Researcher: The target is a Bradyrhizobium protein containing a transcriptional coactivator p15 (PC4) C-terminal domain, and the binder is a 124-residue nanobody.

Target sequence: MSARPPPLAEPVPIAKFFKSARDRTKHIRVELSEYEGHPLVNVRVWQTGSDGVDRPTVQGIALAVRKLPELARALAKAETRAVELGLLKVEPAE

Starting nanobody: QVQLVESGGGLVQAGGSLRLSCAASRRDDSIFVRAWFRQAPGKEREFVAKIFLVADITTYGDSVKGRFTISRDKGKNTVYLQMDSLKPEDTAVYYCAAKKGMSSSSDESSFNYWGQGTQVTVSS

Co-folded model of the target and the binder:
């Protein structure tokens, strides 16, 4: 009989940044969460309403946490390729 | 506001099957959960099934687990309830519902939009 990990009571925030410099009403949150016993990584657009309250939108992905290493490697490859293509400038080492 | 319309209810013999549909009038980017509830005569409305749309996670009430299946068709904004191995105890008005936000509560008070209901009658 294996021990079950305790459920997450609240999402664990990882990162938060504006989606676009020109529209500060939208931001992206990266969070670890649990839904009905399923551990998830959530990369999602949130929008500030006219009442000043931030709410999630359906724009984004929610993946099982076991897929996180694969996603991280894919994003690292995308960054490397973006530098090679001149789409992203790497700052010199400091 | 989104409008929800159920269809597919009717009379069926015990052991039979029915498939309910719930069409939404439009997409709403703030809706994260679609669900089914039911209310039998003289009873409180009870949770039947829900689907968390952004992860396709389904949850069922204990009395229907293994017999009912919730699913959806993204292209038509439609959610289904496949009901197999029906029993007289499944006789009720079935309501579809939708929730804004990502809360995992199955309490009916956490749902924002409701259909008008469709009658399902299971005869013995």

Numbering each chain sequentially, without an antibody scheme, how does this design sit?

Modeller: The structures and outcomes here are all computational predictions, judged at the interface, and none is measured. In the nanobody's CDR1 loop, Asp29 forms a backbone-to-backbone hydrogen bond with target Val58, while Phe32 lies against target Arg44, Pro56, Thr57 and Val58.

In CDR2, Lys50 makes a salt bridge with target Glu36, which the binder's Thr59 also touches. Phe52 meets target Tyr35, Val54 meets target Arg44 and Val58, and Ile57 spans target Tyr35, His38 and Leu40. From CDR3, Met102 rests on target Pro56 and Ser104 on target Tyr35.

Researcher: All mutations are in the nanobody. What does the first step, Phe52→Leu + Thr59→Lys + Ser104→Asn, do?

Modeller: It gives a better predicted binder, which becomes the working design. Lys59 adds a second salt bridge to target Glu36, Asn104 hydrogen-bonds to that glutamate's backbone, and Leu52 keeps the contact with target Tyr35. Hydrogen bonds also appear from Lys50 to target Tyr35 and from Asp29 to target Gln59. The richer polar network plausibly helps, though no single mutation can take the credit.

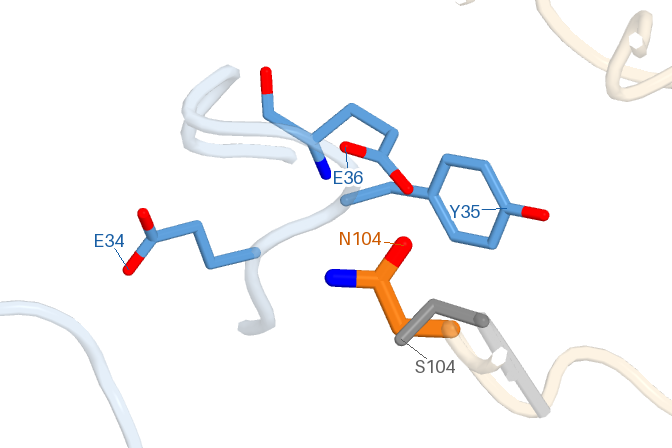
Ser104→Asn beside target Glu34, Tyr35 and Glu36, with the old side chain gray, the new one orange and target residues blue. Here and below, any dashes link polar atoms that lie close in one sampled model; a bond that most other predictions lack is treated as absent in the text.

Researcher: What about Val33→Ser + Lys50→Arg + Ile57→Val?

Modeller: That is predicted to bind far worse, with no reliable placement on the target. Arginine's broader tip may not fit where Lys50 engages target Tyr35 and Glu36, and valine offers less nonpolar surface than Ile57, but both are inferences from the earlier structure.

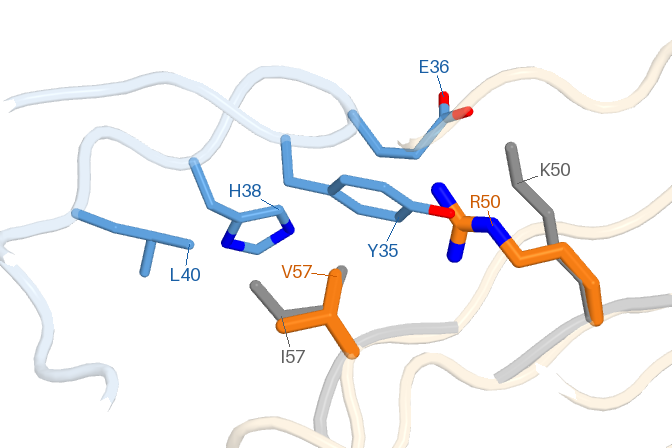
Lys50→Arg and Ile57→Val, overlaid on the earlier pose near target Tyr35, Glu36, His38 and Leu40.

Researcher: And Leu52→Ile + Lys59→Tyr + Asn104→His?

Modeller: It is far inferior by the score, and its binding geometry is uncertain. All three positions face target Tyr35 or Glu36. Neutral tyrosine cannot replace the Lys59 salt bridge, which may be part of the cost.

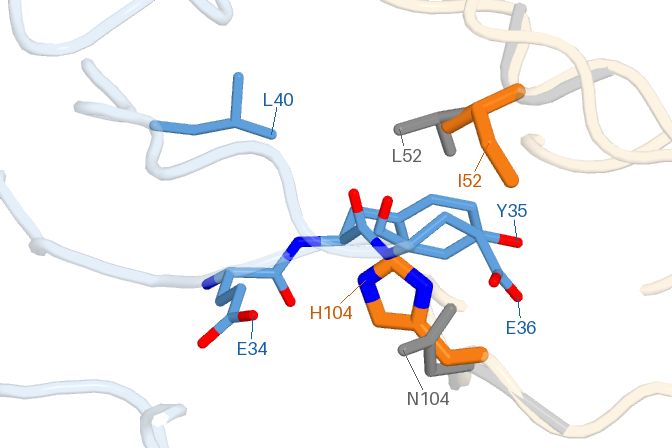
Asn104→His and Leu52→Ile, overlaid on the earlier pose near target Glu34, Tyr35, Glu36 and Leu40.

Researcher: How does Asp29→Leu + Ser103→Arg + Asn104→Asp fare?

Modeller: It is expected to enhance affinity, and all three are carried forward. Leu29 keeps the backbone bond to target Val58 and trades a hydrogen bond with Gln59 for packing along target Thr57, Val58 and Gln59. Arg103, like the serine, only grazes target Tyr35. Asp104 retains the bond to target Glu36's backbone despite bringing two negative charges close, and Ile57 now touches that glutamate too. The added packing may outweigh the repulsion.

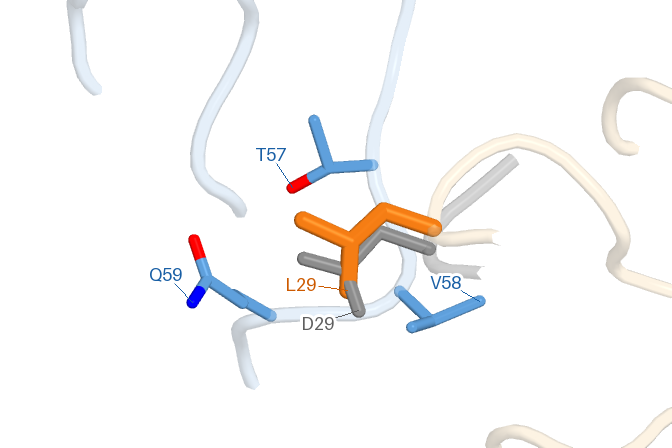
Asp29→Leu beside target Thr57, Val58 and Gln59.

Researcher: What follows from Leu29→Phe + Val33→Pro + Asp104→Ser?

Modeller: A much poorer predicted binder, with no dependable pose. Phenylalanine may be too bulky for leucine's place, proline may distort the backbone, and serine may be too short to reach target Glu36. Their effects cannot be separated.

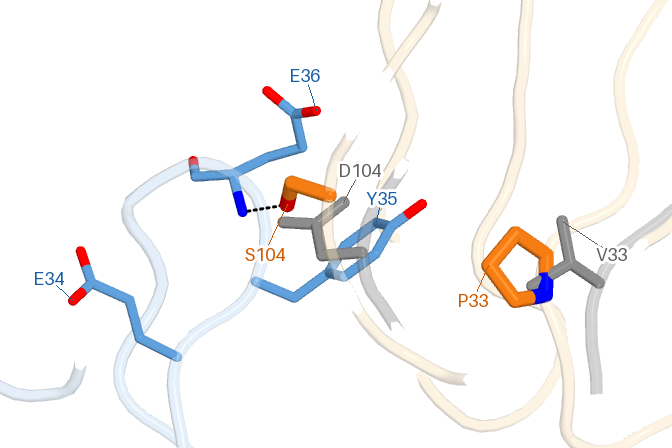
Asp104→Ser and Val33→Pro with target Glu34, Tyr35 and Glu36.

Researcher: And Leu29→Tyr alone?

Modeller: It is predicted to destabilize the complex greatly. Tyr29 still touches target Val58 but loses the backbone bond and the packing on target Thr57 and Gln59. A branched aliphatic side chain seems to fit this loop better than a large ring.

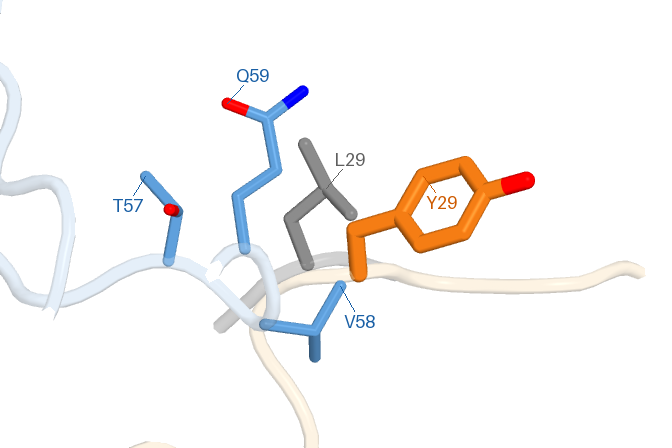
Leu29→Tyr beside target Thr57, Val58 and Gln59.

Researcher: What does Ser30→Tyr do?

Modeller: It is predicted to bind better and joins the working design. Serine only brushes target Pro56, whereas tyrosine lies against target Arg55 and Thr57. The ring probably covers surface that serine cannot reach, more than making up for Leu29's lost packing on target Val58.

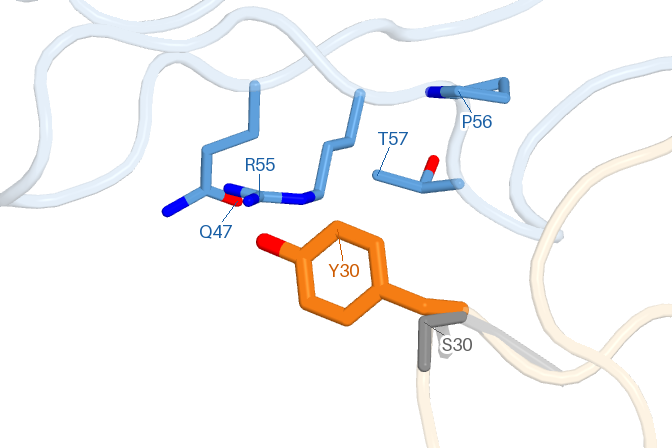
Ser30→Tyr with target Gln47, Arg55, Pro56 and Thr57.

Researcher: And next door, Ile31→Pro?

Modeller: That is expected to reduce affinity sharply. Ile31 hardly touches the target, yet with proline there, Leu29 loses its backbone bond to target Val58 and its contacts with target Thr57 and Gln59. Proline restricts the backbone, so it probably reshapes CDR1 at its neighbour's expense.

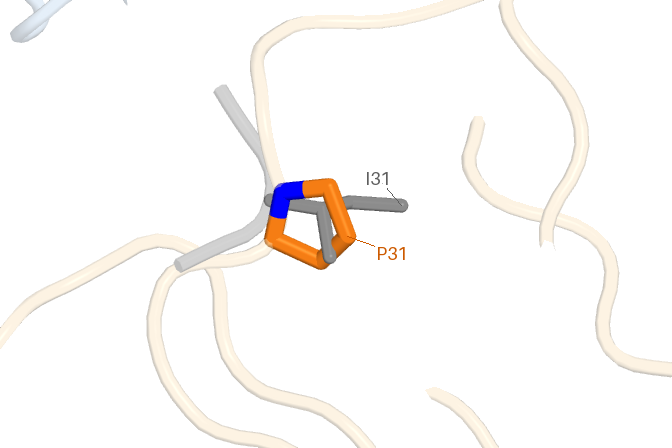
Ile31→Pro, with no target residue near enough to draw.

Researcher: How about Leu29→Met + Phe32→His + Leu52→Gln?

Modeller: It is predicted to bind much worse and cannot be placed with confidence. Phe32 and Leu52 both give way to more polar residues, which may weaken packing around target Val58 and Tyr35, respectively.

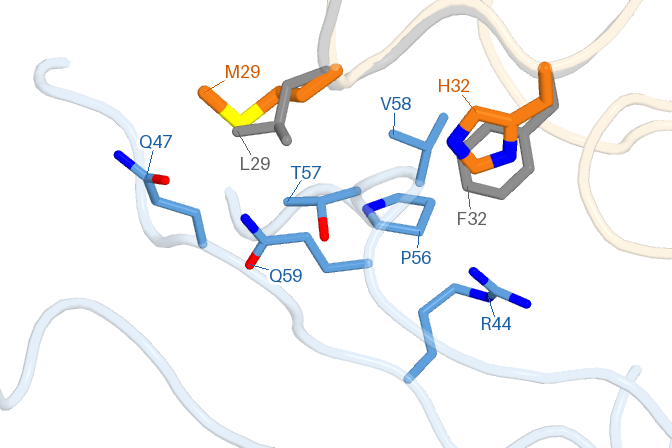
Leu29→Met and Phe32→His with target Arg44, Gln47 and Pro56 through Gln59.

Researcher: What happens with Arg103→Gly?

Modeller: The score is essentially unchanged, so the working design keeps arginine. Arg103 only skims target Glu10 and Tyr35, and glycine still skims the latter, although Ile57 loses contact with target Glu36. The arginine side chain appears to contribute little.

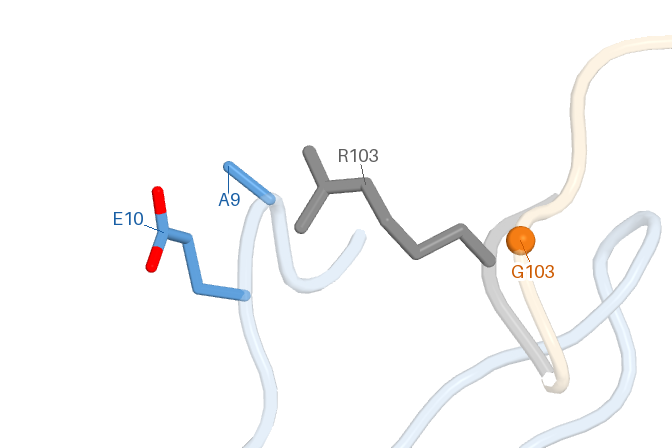
Arg103→Gly near target Ala9 and Glu10.

Researcher: And Leu29→Tyr + Leu52→Phe + Asp104→Phe?

Modeller: This step is far inferior by the score. Tyr29 keeps the backbone bond this time but again misses target Thr57 and Gln59. Phe52 still meets target Tyr35, while Lys50 loses its hold on that tyrosine. Phe104 makes no lasting contact, giving up the bond to target Glu36. Both patches seem to suffer.

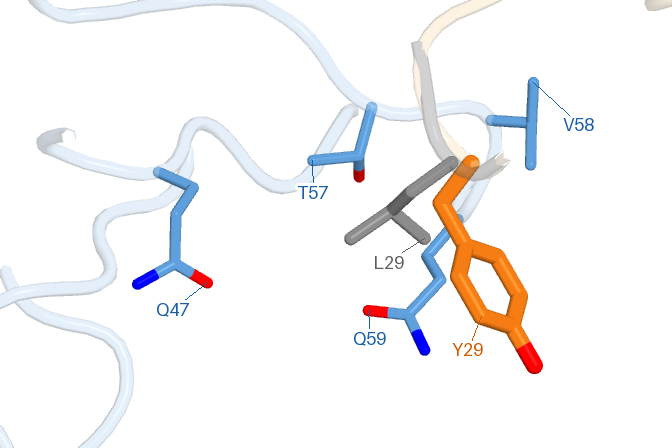
Leu29→Tyr with target Gln47, Thr57, Val58 and Gln59.

Researcher: What of Lys50→Arg + Leu52→Asn + Arg103→Ile?

Modeller: It is a far poorer predicted binder, without a trustworthy pose. Since position 103 tolerates glycine, suspicion falls on the other two, which sit against target Tyr35. Both variants with Arg50 fare badly, though neither isolates it.

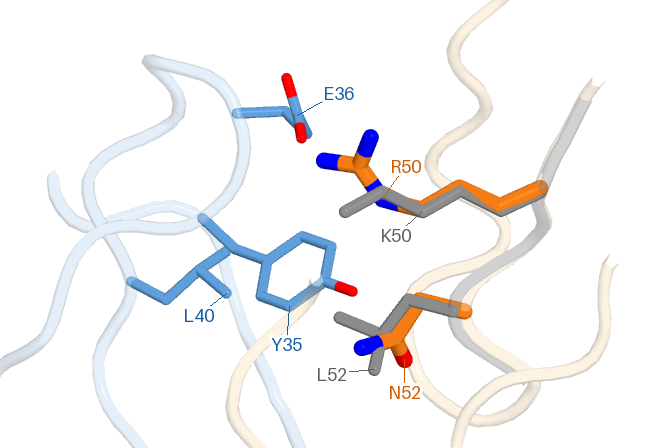
Lys50→Arg and Leu52→Asn, overlaid on the earlier pose near target Tyr35, Glu36 and Leu40.

Researcher: How does Leu29→Ile + Ile31→Met + Phe32→Tyr compare?

Modeller: It is predicted to destabilize the complex severely, and no clear arrangement emerges. These swaps look conservative, but Phe32's site between target Arg44 and the Val58 loop may lack room for a hydroxyl, and isoleucine branches closer to the backbone than leucine does.

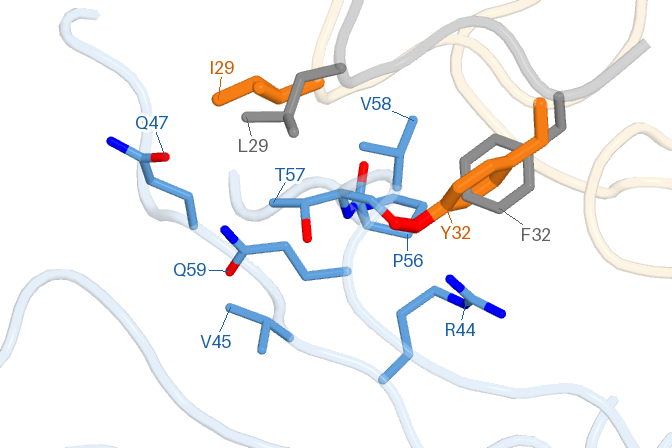
Phe32→Tyr and Leu29→Ile with target Arg44, Val45, Gln47 and Pro56 through Gln59.

Researcher: And Phe32→Leu + Ile57→Leu + Gly101→Pro?

Modeller: That is expected to reduce affinity greatly, leaving the pose unresolved. Two packing side chains change shape, so staying hydrophobic may not be enough. Gly101 has no stable target contact, but proline there could also bend CDR3.

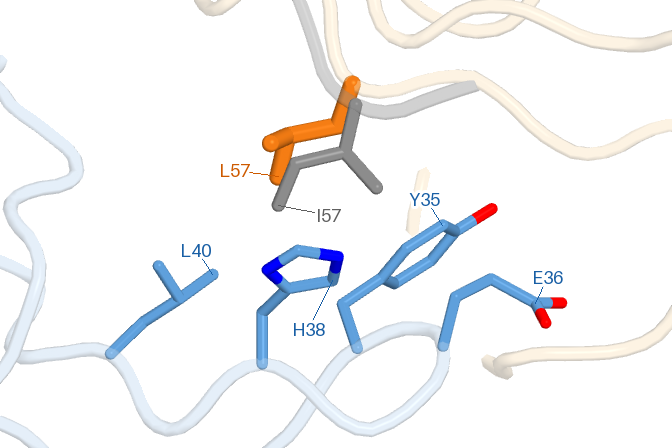
Ile57→Leu, overlaid on the earlier pose near target Tyr35, Glu36, His38 and Leu40.

Researcher: What comes of Ala55→Gly + Lys59→Thr + Arg103→Ser?

Modeller: It is predicted to bind far worse. The nanobody shifts, and none of the new residues holds a contact. The Lys59 salt bridge to target Glu36 disappears, Lys50 leaves target Tyr35, and Leu29 leaves target Thr57. Losing that charge pair is a plausible cause, though not an isolated one.

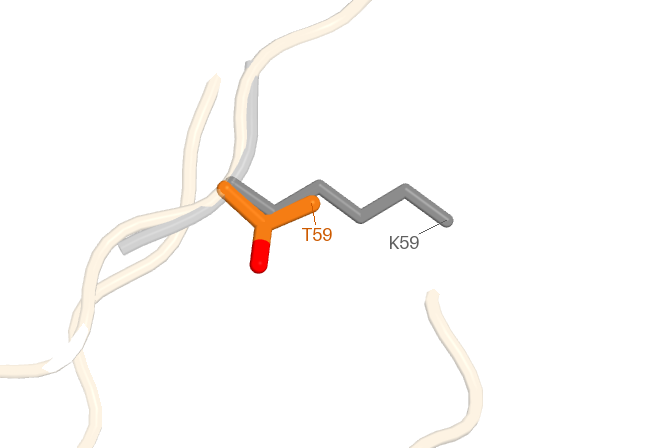
Lys59→Thr, with the old binder overlaid on the new pose and no target residue near enough to draw.

Researcher: And Asp28→Tyr + Phe32→Trp + Lys59→Gly?

Modeller: It is much inferior by the score, with no convincing placement. Glycine cannot form the salt bridge to target Glu36, and tryptophan may overfill Phe32's site. Asp28 has only a marginal contact with target Val58 to lose.

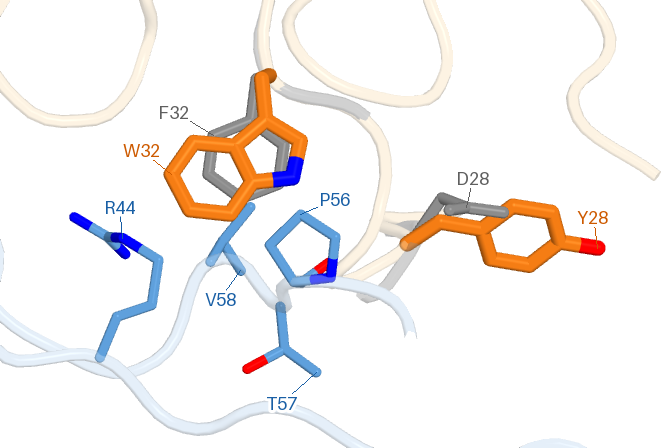
Phe32→Trp and Asp28→Tyr, overlaid on the earlier pose near target Arg44, Pro56, Thr57 and Val58.

Researcher: What about Asp28→Tyr + Tyr30→Phe + Ala55→Thr?

Modeller: It is a much poorer predicted binder. Yet Phe30 keeps tyrosine's partners and adds target Gln47 and Pro56, Thr55 settles against target Ala62, and Tyr28 remains peripheral. The contacts do not explain this result.

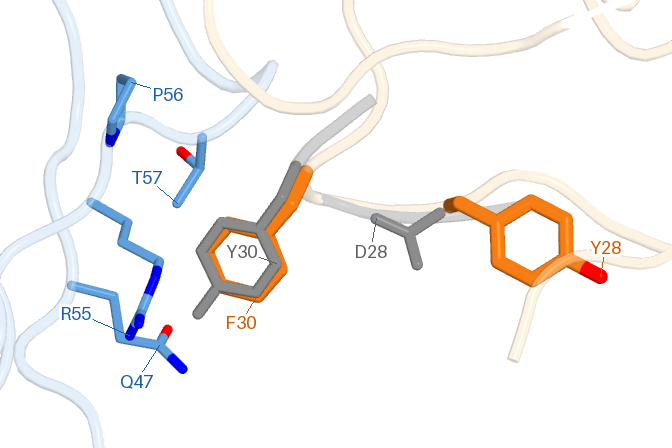
Tyr30→Phe and Asp28→Tyr with target Gln47, Arg55, Pro56 and Thr57.

Researcher: And Asp104→Tyr?

Modeller: It is predicted to bind worse. Tyrosine stays against target Tyr35 and removes the like-charge pairing with target Glu36, but loses the packing and backbone hydrogen bond there. Those apparently matter more than the repulsion.

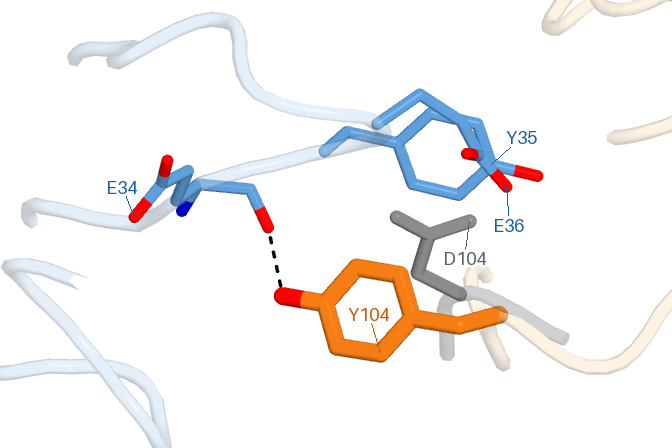
Asp104→Tyr beside target Glu34, Tyr35 and Glu36.

Researcher: Which design is best overall?

Modeller: The one carrying Asp29→Leu + Ser30→Tyr + Phe52→Leu + Thr59→Lys + Ser103→Arg + Ser104→Asp. It is predicted to bind far better than the start, with a confidently modelled interface.

Its sequence: QVQLVESGGGLVQAGGSLRLSCAASRRDLYIFVRAWFRQAPGKEREFVAKILLVADITKYGDSVKGRFTISRDKGKNTVYLQMDSLKPEDTAVYYCAAKKGMRDSSDESSFNYWGQGTQVTVSS

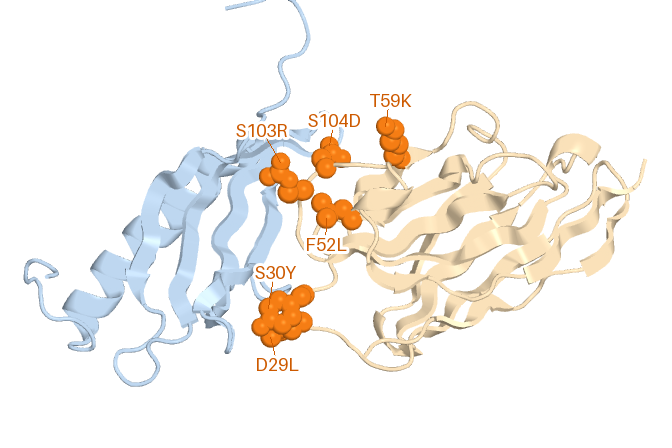
The final complex, with the target pale blue, the binder pale orange and side chains that differ from the start as orange spheres.

Researcher: So what does this target want from a binder?

Modeller: The predictions favor holding two patches. Around target Tyr35 and Glu36, they favor lysines at binder positions 50 and 59 for salt bridges, aliphatic packing from Leu52 and Ile57, and a compact polar residue at 104, aspartate or asparagine, bonded to the target backbone.

Along target Arg55 to Gln59, they favor the binder's Leu29 with its backbone bond intact, Tyr30 for added coverage, and Phe32 and Val54 against target Arg44 and Val58. The case for Phe32 and the CDR2 residues is less direct, since none is mutated alone.

Position 103 appears tolerant. The predictions disfavor aromatic rings at 29 or 104, proline in CDR1, and combinations that remove Lys59 or replace Phe32.